# A nanobody against a CGGC domain-containing protein

The starting design is a nanobody that rests on a CGGC domain-containing protein through two loops. CDR3 pairs backbone to backbone with a target strand, while CDR2 leans on a neighboring helix.

Target sequence: MDAVAILSCRKAAETCGGVDCLGFFHRRERSFSGRGDREMRLAAFATCNGCECDPASDEAFQKKLDKLSGAGVEEVHVAACVTGEKRACPRKEAILTALSARGLRVCLLEERA

Starting nanobody: EVQLLESGGGEVQPGGSLRLSCAASGFTFSDYVMSWYRQAPGKQREWVSTILTDGSKLYAESVKGRFTISRDNAKNTLYLQMSSLRAEDTAVYYCAKPKYNYVVISKSDDPFDYWGQGTLVTVKP

This is the structural model for those sequences.
Amino acid sequence: MDAVAILSCRKAAETCGGVDCLGFFHRRERSFSGRGDREMRLAAFATCNGCECDPASDEAFQKKLDKLSGAGVEEVHVAACVTGEKRACPRKEAILTALSARGLRVCLLEERA
Amino acid sequence: EVQLLESGGGEVQPGGSLRLSCAASGFTFSDYVMSWYRQAPGKQREWVSTILTDGSKLYAESVKGRFTISRDNAKNTLYLQMSSLRAEDTAVYYCAKPKYNYVVISKSDDPFDYWGQGTLVTVKP
Repeated sequence: MDAVAILSCRKAAETCGGVDCLGFFHRRERSFSGRGDREMRLAAFATCNGCECDPASDEAFQKKLDKLSGAGVEEVHVAACVTGEKRACPRKEAILTALSARGLRVCLLEERA
Repeated sequence: EVQLLESGGGEVQPGGSLRLSCAASGFTFSDYVMSWYRQAPGKQREWVSTILTDGSKLYAESVKGRFTISRDNAKNTLYLQMSSLRAEDTAVYYCAKPKYNYVVISKSDDPFDYWGQGTLVTVKP
């Protein structure tokens, strides 16, 4: 069973209950599709630590990533509130790079499903 | 049939520059995130750079500031401009097409369905 996580934008989380992202996971849609018979469990739903945070060096964000590793997460699906063209997240590239530096498989949650 | 063909490798002095190209065919190039990876002798393959469909560019820390990834969707070509080359940049460089357009970076081969044959870059000591 594959352990996956969702990473969303902290700012968007103030008004978003995660409904769309969780729904895509439960229905195996978007980046959760095309897996054949592989089972997945959602081990974490996390946020970034804000636009003022440098994810490569922020100790709290790095501890968050440590917790994902401790839960066996190998794959992180980054929500459109971070990566989408309509949202100009100033940390998009830094967040994606910080996840990859940890050896995590990085997926764009809503890309072309 | 999907094909990826890398070119532009060769021997170069330290501090030199090279431009790698990856000619793609057999799929809708503009729909996919594209990546460069490299493998030095005796080492595991490592991620170098990725360009997203919206033009966003990601770099491994070891190459940031020295390498520039780009794409020309009209020519179905992925590029890697390498500058300030060092001995540790010596490797076979590969372009990779993910199986799904939502995969950005992975250490495993499973999420990639096509790789080029590679082009050798040798930076002289």

Numbering runs sequentially along each chain, without an antibody scheme. Every structure and every judgment of binding here comes from computation rather than measurement.

In CDR3, the backbones of V104 and I105 hydrogen-bond to target V106, and that of Y102 to target L108. In CDR2, D54 forms a salt bridge with target K92, and L58 lies against target E93 and L96. Each design below is built on the best so far, called the parent, and compared with it.

## The helix and the strand edge

With T53Q and L58M, the nanobody is predicted to bind about as tightly as the parent, which is retained. Position 53 only grazes the target either way. M58 loses leucine's contact with target E93 but stays on L96, suggesting that another hydrophobic side chain can serve here.

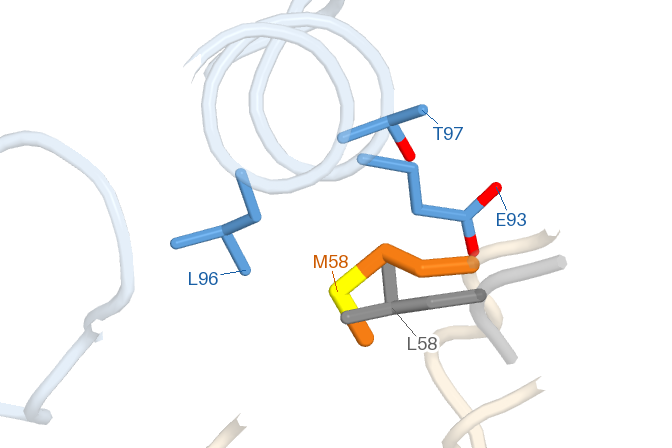
L58M beside target E93, L96 and T97, with the old side chain gray, the new one orange and target residues blue. The close-ups each come from a single predicted structure, whose polar contacts are dashed; some don't hold up in repeat predictions, and the text doesn't count them.

N101R and Y102S together leave predicted binding about level, and neither is kept. N101 lies against target R112, whereas R101 only brushes that region. S102 gives up tyrosine's contacts with target S33 and C107, but reaches E111 and preserves the backbone bond to L108, which needs no aromatic ring.

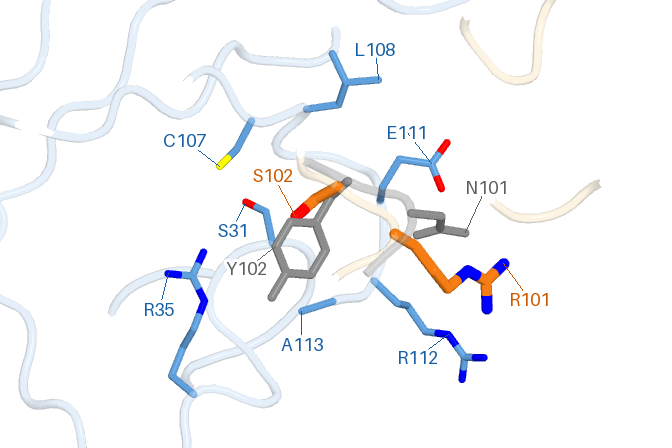
Y102S and N101R near target S31, C107, L108 and R112.

Pairing I105L with P111A makes little difference to predicted affinity, so the parent stays. Leucine, similar in bulk to isoleucine, maintains the contact with target S100 and the backbone bond to V106. A111 largely loses proline's contact with target R105, while binder D110 gains a salt bridge to that arginine.

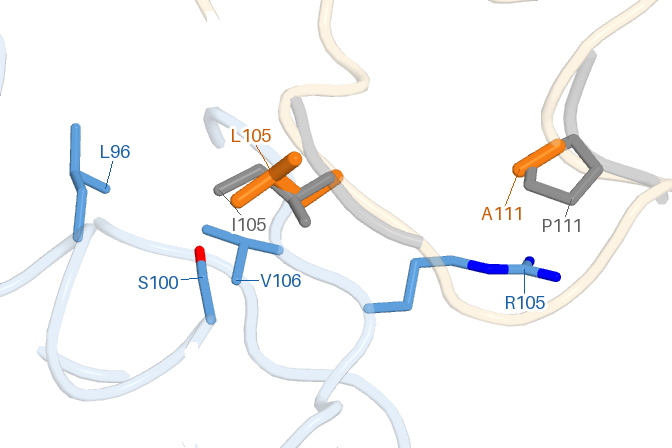
I105L and P111A with target L96, S100, R105 and V106.

P111D alone is predicted to bind more tightly and becomes the parent. Proline simply rests on target R105; aspartate keeps that contact and adds a salt bridge. The charge pairing probably helps, though new contacts from binder W47 to target S100 and from binder Y102 to target E111 may contribute.

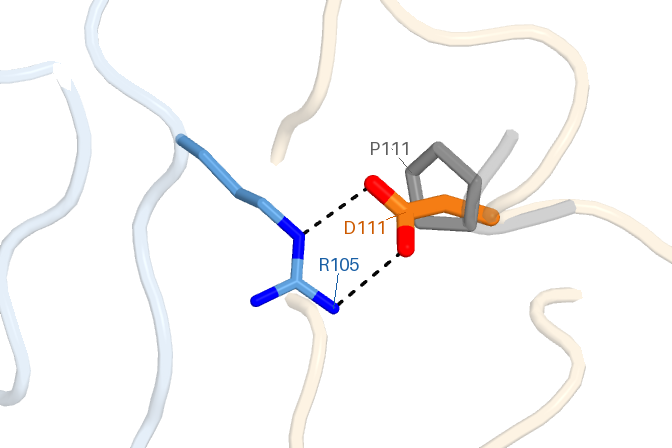
P111D beside target R105.

The Y102K design is predicted to bind more weakly and is set aside. Lysine holds the backbone bond to target L108 but loses tyrosine's contacts with target R30, S31, S33, C107 and E111. Since serine was tolerated earlier, losing the ring is unlikely to be the whole cause. A positive charge near the target's arginines may also be unfavorable.

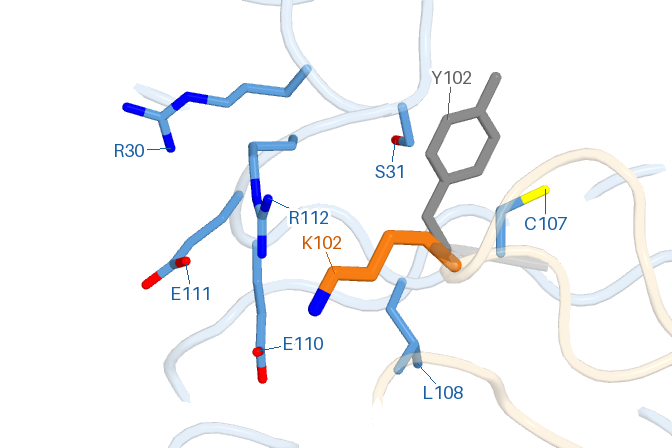
Y102K among target R30, S31, C107 and L108.

After L58D, the nanobody is predicted to bind far more weakly, and leucine stays. L58 lies on target E93 and L96, but the variant has no reliably modelled position from which to read contacts. A reasonable inference is that aspartate removes hydrophobic cover from target L96 while bringing a like charge toward E93.

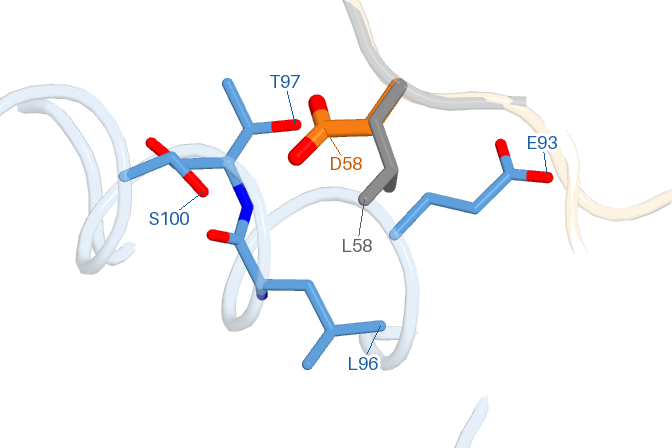
L58D, with the variant laid onto the parent's pose, near target E93, L96, T97 and S100.

## CDR2 and the center of CDR3

The design carrying D54S and S56R is predicted to bind more tightly, and both changes are carried forward. The salt bridge and hydrogen bond to target K92 disappear, leaving S54 without a consistent partner. The longer R56 reaches the backbone of target T83, lies along G84 and E85, and forms a salt bridge with E111. The whole nanobody shifts, bringing its W47 onto target L96 and its L58 onto target L108. Neither change can be credited alone.

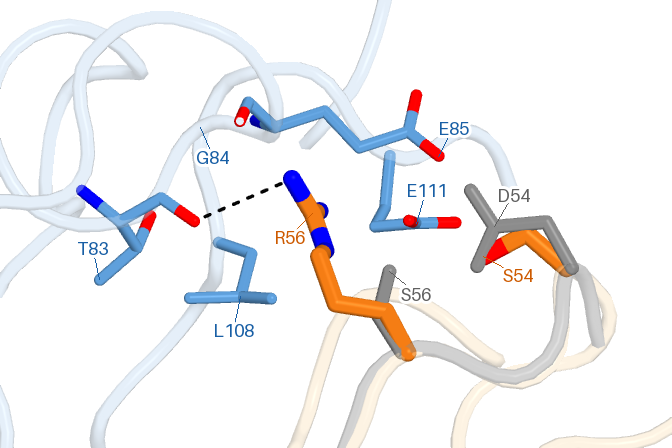
S56R and D54S, with the old binder laid onto the new pose, near target T83, G84, E85 and E111.

Introducing I105P and D111P gives a design expected to bind more weakly, so it is dropped. I105 touches target L96, S100 and V106 and bonds to the V106 backbone. Proline, which has no backbone NH to donate, loses all of this. P111 also forfeits the salt bridge to target R105, so either change could be responsible.

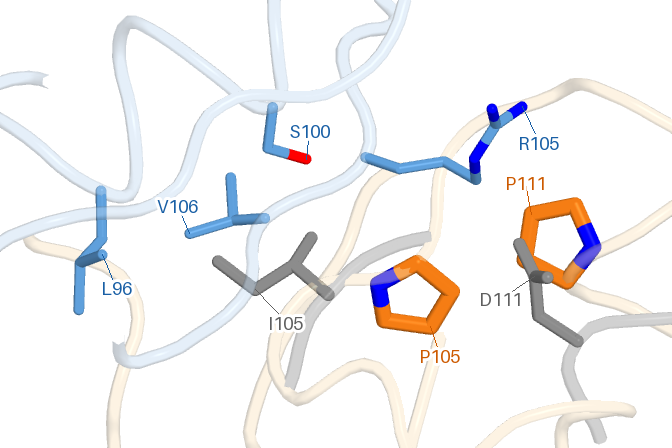
I105P and D111P with target L96, S100, R105 and V106.

N101V combined with I105V is predicted to bind more weakly, and the parent stands. Position 101 is marginal to the interface before and after. V105 preserves the backbone pairing but, being a carbon shorter, no longer reaches target L96. That is a plausible cause, although the pair does not isolate it.

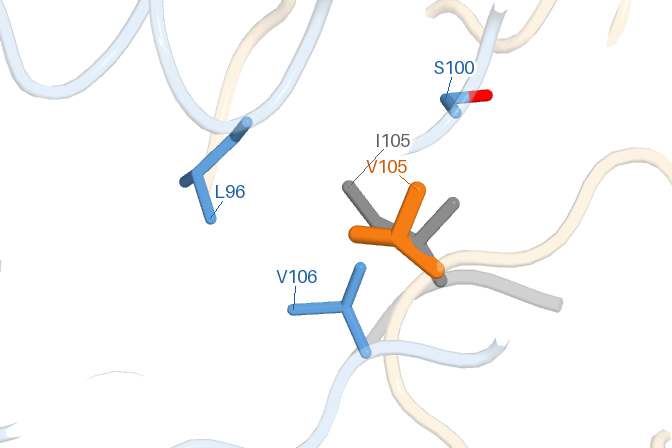
I105V near target L96, S100 and V106.

With L52D and L58S, the model has the nanobody binding more weakly, and both are discarded. L52 rests on target L108, whereas D52 sits near the like charge of target E111. S58 scarcely reaches the surface that leucine covers at target K92, L96 and L108, and binder R56 loses its bond to target T83. Repulsion and lost hydrophobic contact probably both count.

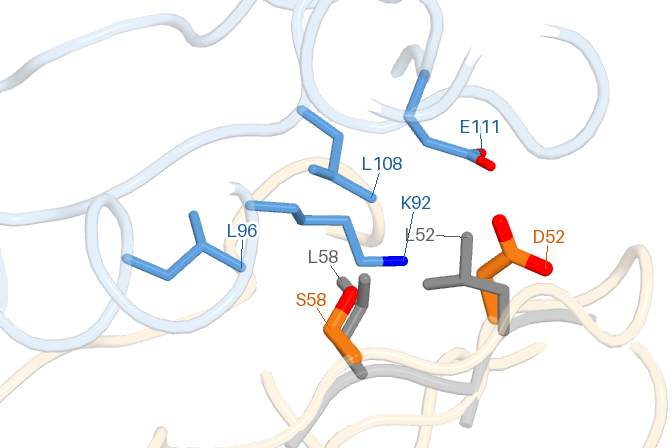
L58S and L52D beside target K92, L96, L108 and E111.

## The target loops flanking the strand

R56Q and V103Q leave predicted affinity essentially unchanged and are not adopted. Q56 loses the salt bridge to target E111 yet still hydrogen-bonds to the T83 backbone, which suggests that this bridge is dispensable. Q103 lies against target R105 as valine does.

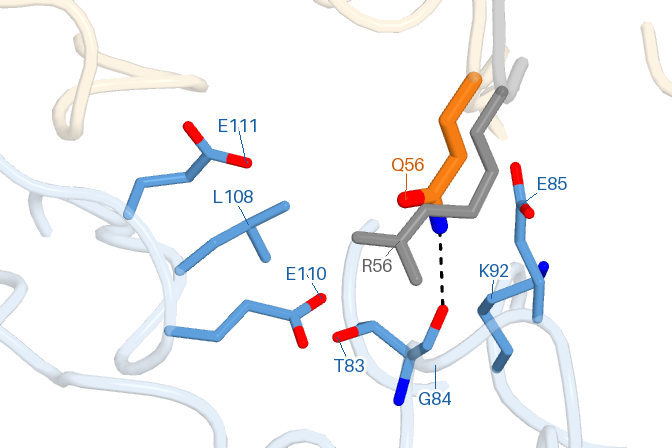
R56Q near target T83, G84, E85 and E111.

R56K with Y102D yields a design predicted to bind more tightly, making it the new parent. K56 keeps the bond to target T83, touches L108, and pairs with E110 instead of E111. D102 surrenders much of tyrosine's contact, including the backbone bond to target L108, but replaces a hydrogen bond to target R35 with a salt bridge. These charge pairings may together outweigh the losses and the nearness of D102 to target E75.

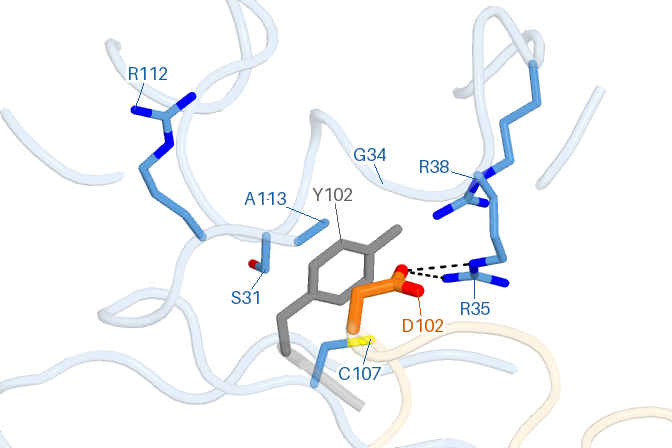
Y102D among target S31, G34, R35, R38 and A113.

For D111Y, predicted binding matches the parent's closely, and aspartate is retained. Tyrosine exchanges the salt bridge to target R105 for a hydrogen bond and lies against both R105 and R35. Broader contact apparently makes up for the missing charge.

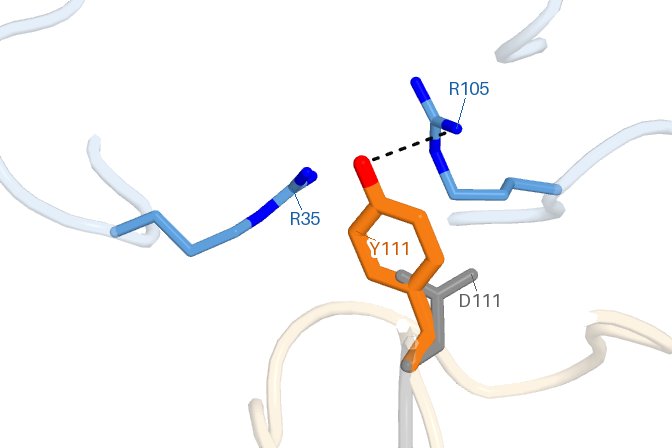
D111Y with target R35 and R105.

## The surface around target L96

A design with Y59T and I105F is predicted to bind far more weakly and is rejected. The contacts do not explain so large a drop. F105 has the same partners as isoleucine, and T59 gains a backbone hydrogen bond to target E93, although binder W47 leaves target S100. The ring may fit poorly, or Y59 may help support CDR2.

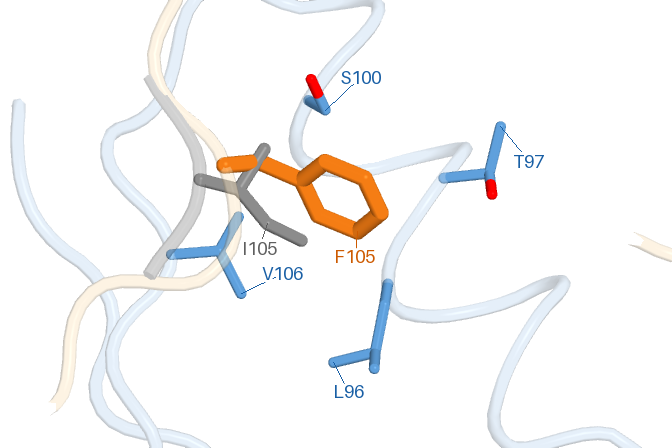
I105F beside target L96, T97, S100 and V106.

Given V103Y and I105S, the nanobody is expected to bind more weakly, so the parent remains. Y103 stays on target R105 and trades R35 for C107. S105 keeps the backbone pairing and hydrogen-bonds to target S100, but loses isoleucine's hydrophobic contacts with target L96 and V106. That loss may matter, as may the reduced contact of binder D102 with target G34 and R35.

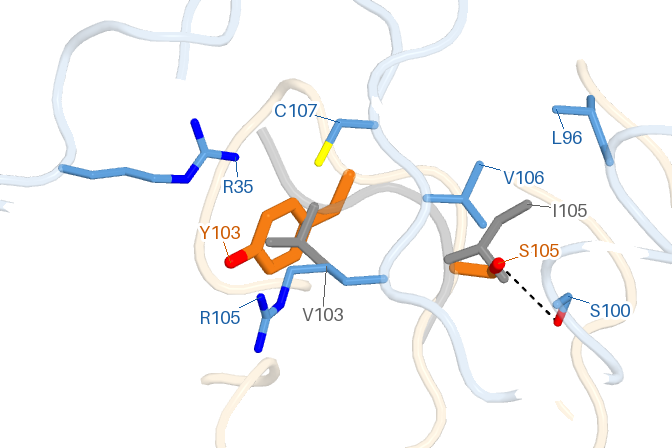
I105S and V103Y near target R35, L96, S100, R105 and V106.

L58F together with D111Q is predicted to bind about as tightly as the parent and does not replace it. F58 still covers target L96 and L108 and also reaches T83. Q111 loses the salt bridge and any lasting contact with target R105. Either that bridge matters little in this setting, or gains elsewhere offset it.

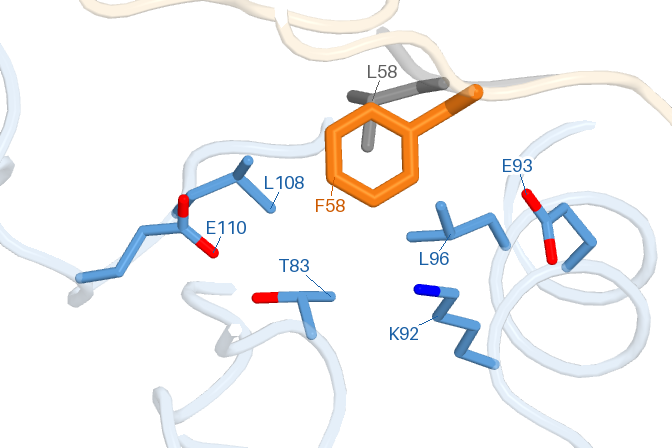
L58F among target T83, K92, L96 and L108.

## The assembled interface

The best design overall is the one produced by R56K and Y102D. It differs from the start by D54S, S56K, Y102D and P111D, and is predicted to bind far more tightly, with a confidently modelled interface.

Final nanobody: EVQLLESGGGEVQPGGSLRLSCAASGFTFSDYVMSWYRQAPGKQREWVSTILTSGKKLYAESVKGRFTISRDNAKNTLYLQMSSLRAEDTAVYYCAKPKYNDVVISKSDDDFDYWGQGTLVTVKP

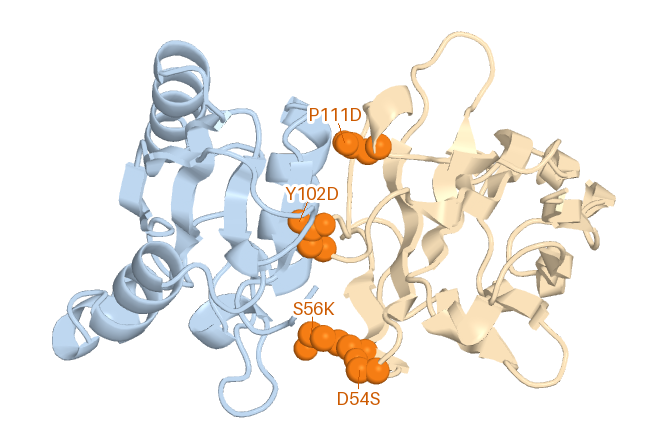
The whole final complex, target pale blue and binder pale orange, with side chains that differ from the start as orange spheres.

The predictions favor a binder whose V104 and I105 pair with the backbone of target V106, and whose hydrophobic side chains cover target L96 and L108. Binder position 58 suits leucine, with methionine and phenylalanine tolerated in paired changes. Position 105 appears more selective, preferring isoleucine or leucine. In the framework, W47 adds cover over target L96 and S100, and K64 pairs with target E93.

Around this center, the predictions favor complementary polar groups. Binder position 56 suits a long hydrogen-bond donor, such as lysine, that reaches target T83 and the acidic E110 or E111. Position 102 suits aspartate facing target R35, and position 111 accepts aspartate or tyrosine against target R105.

The changes to avoid on their own evidence are aspartate at binder position 58 and lysine at 102. Designs with proline, valine, serine or phenylalanine at 105, or with L52D and L58S together, are also predicted to bind more weakly, though each carries a pair of changes whose effects remain unseparated.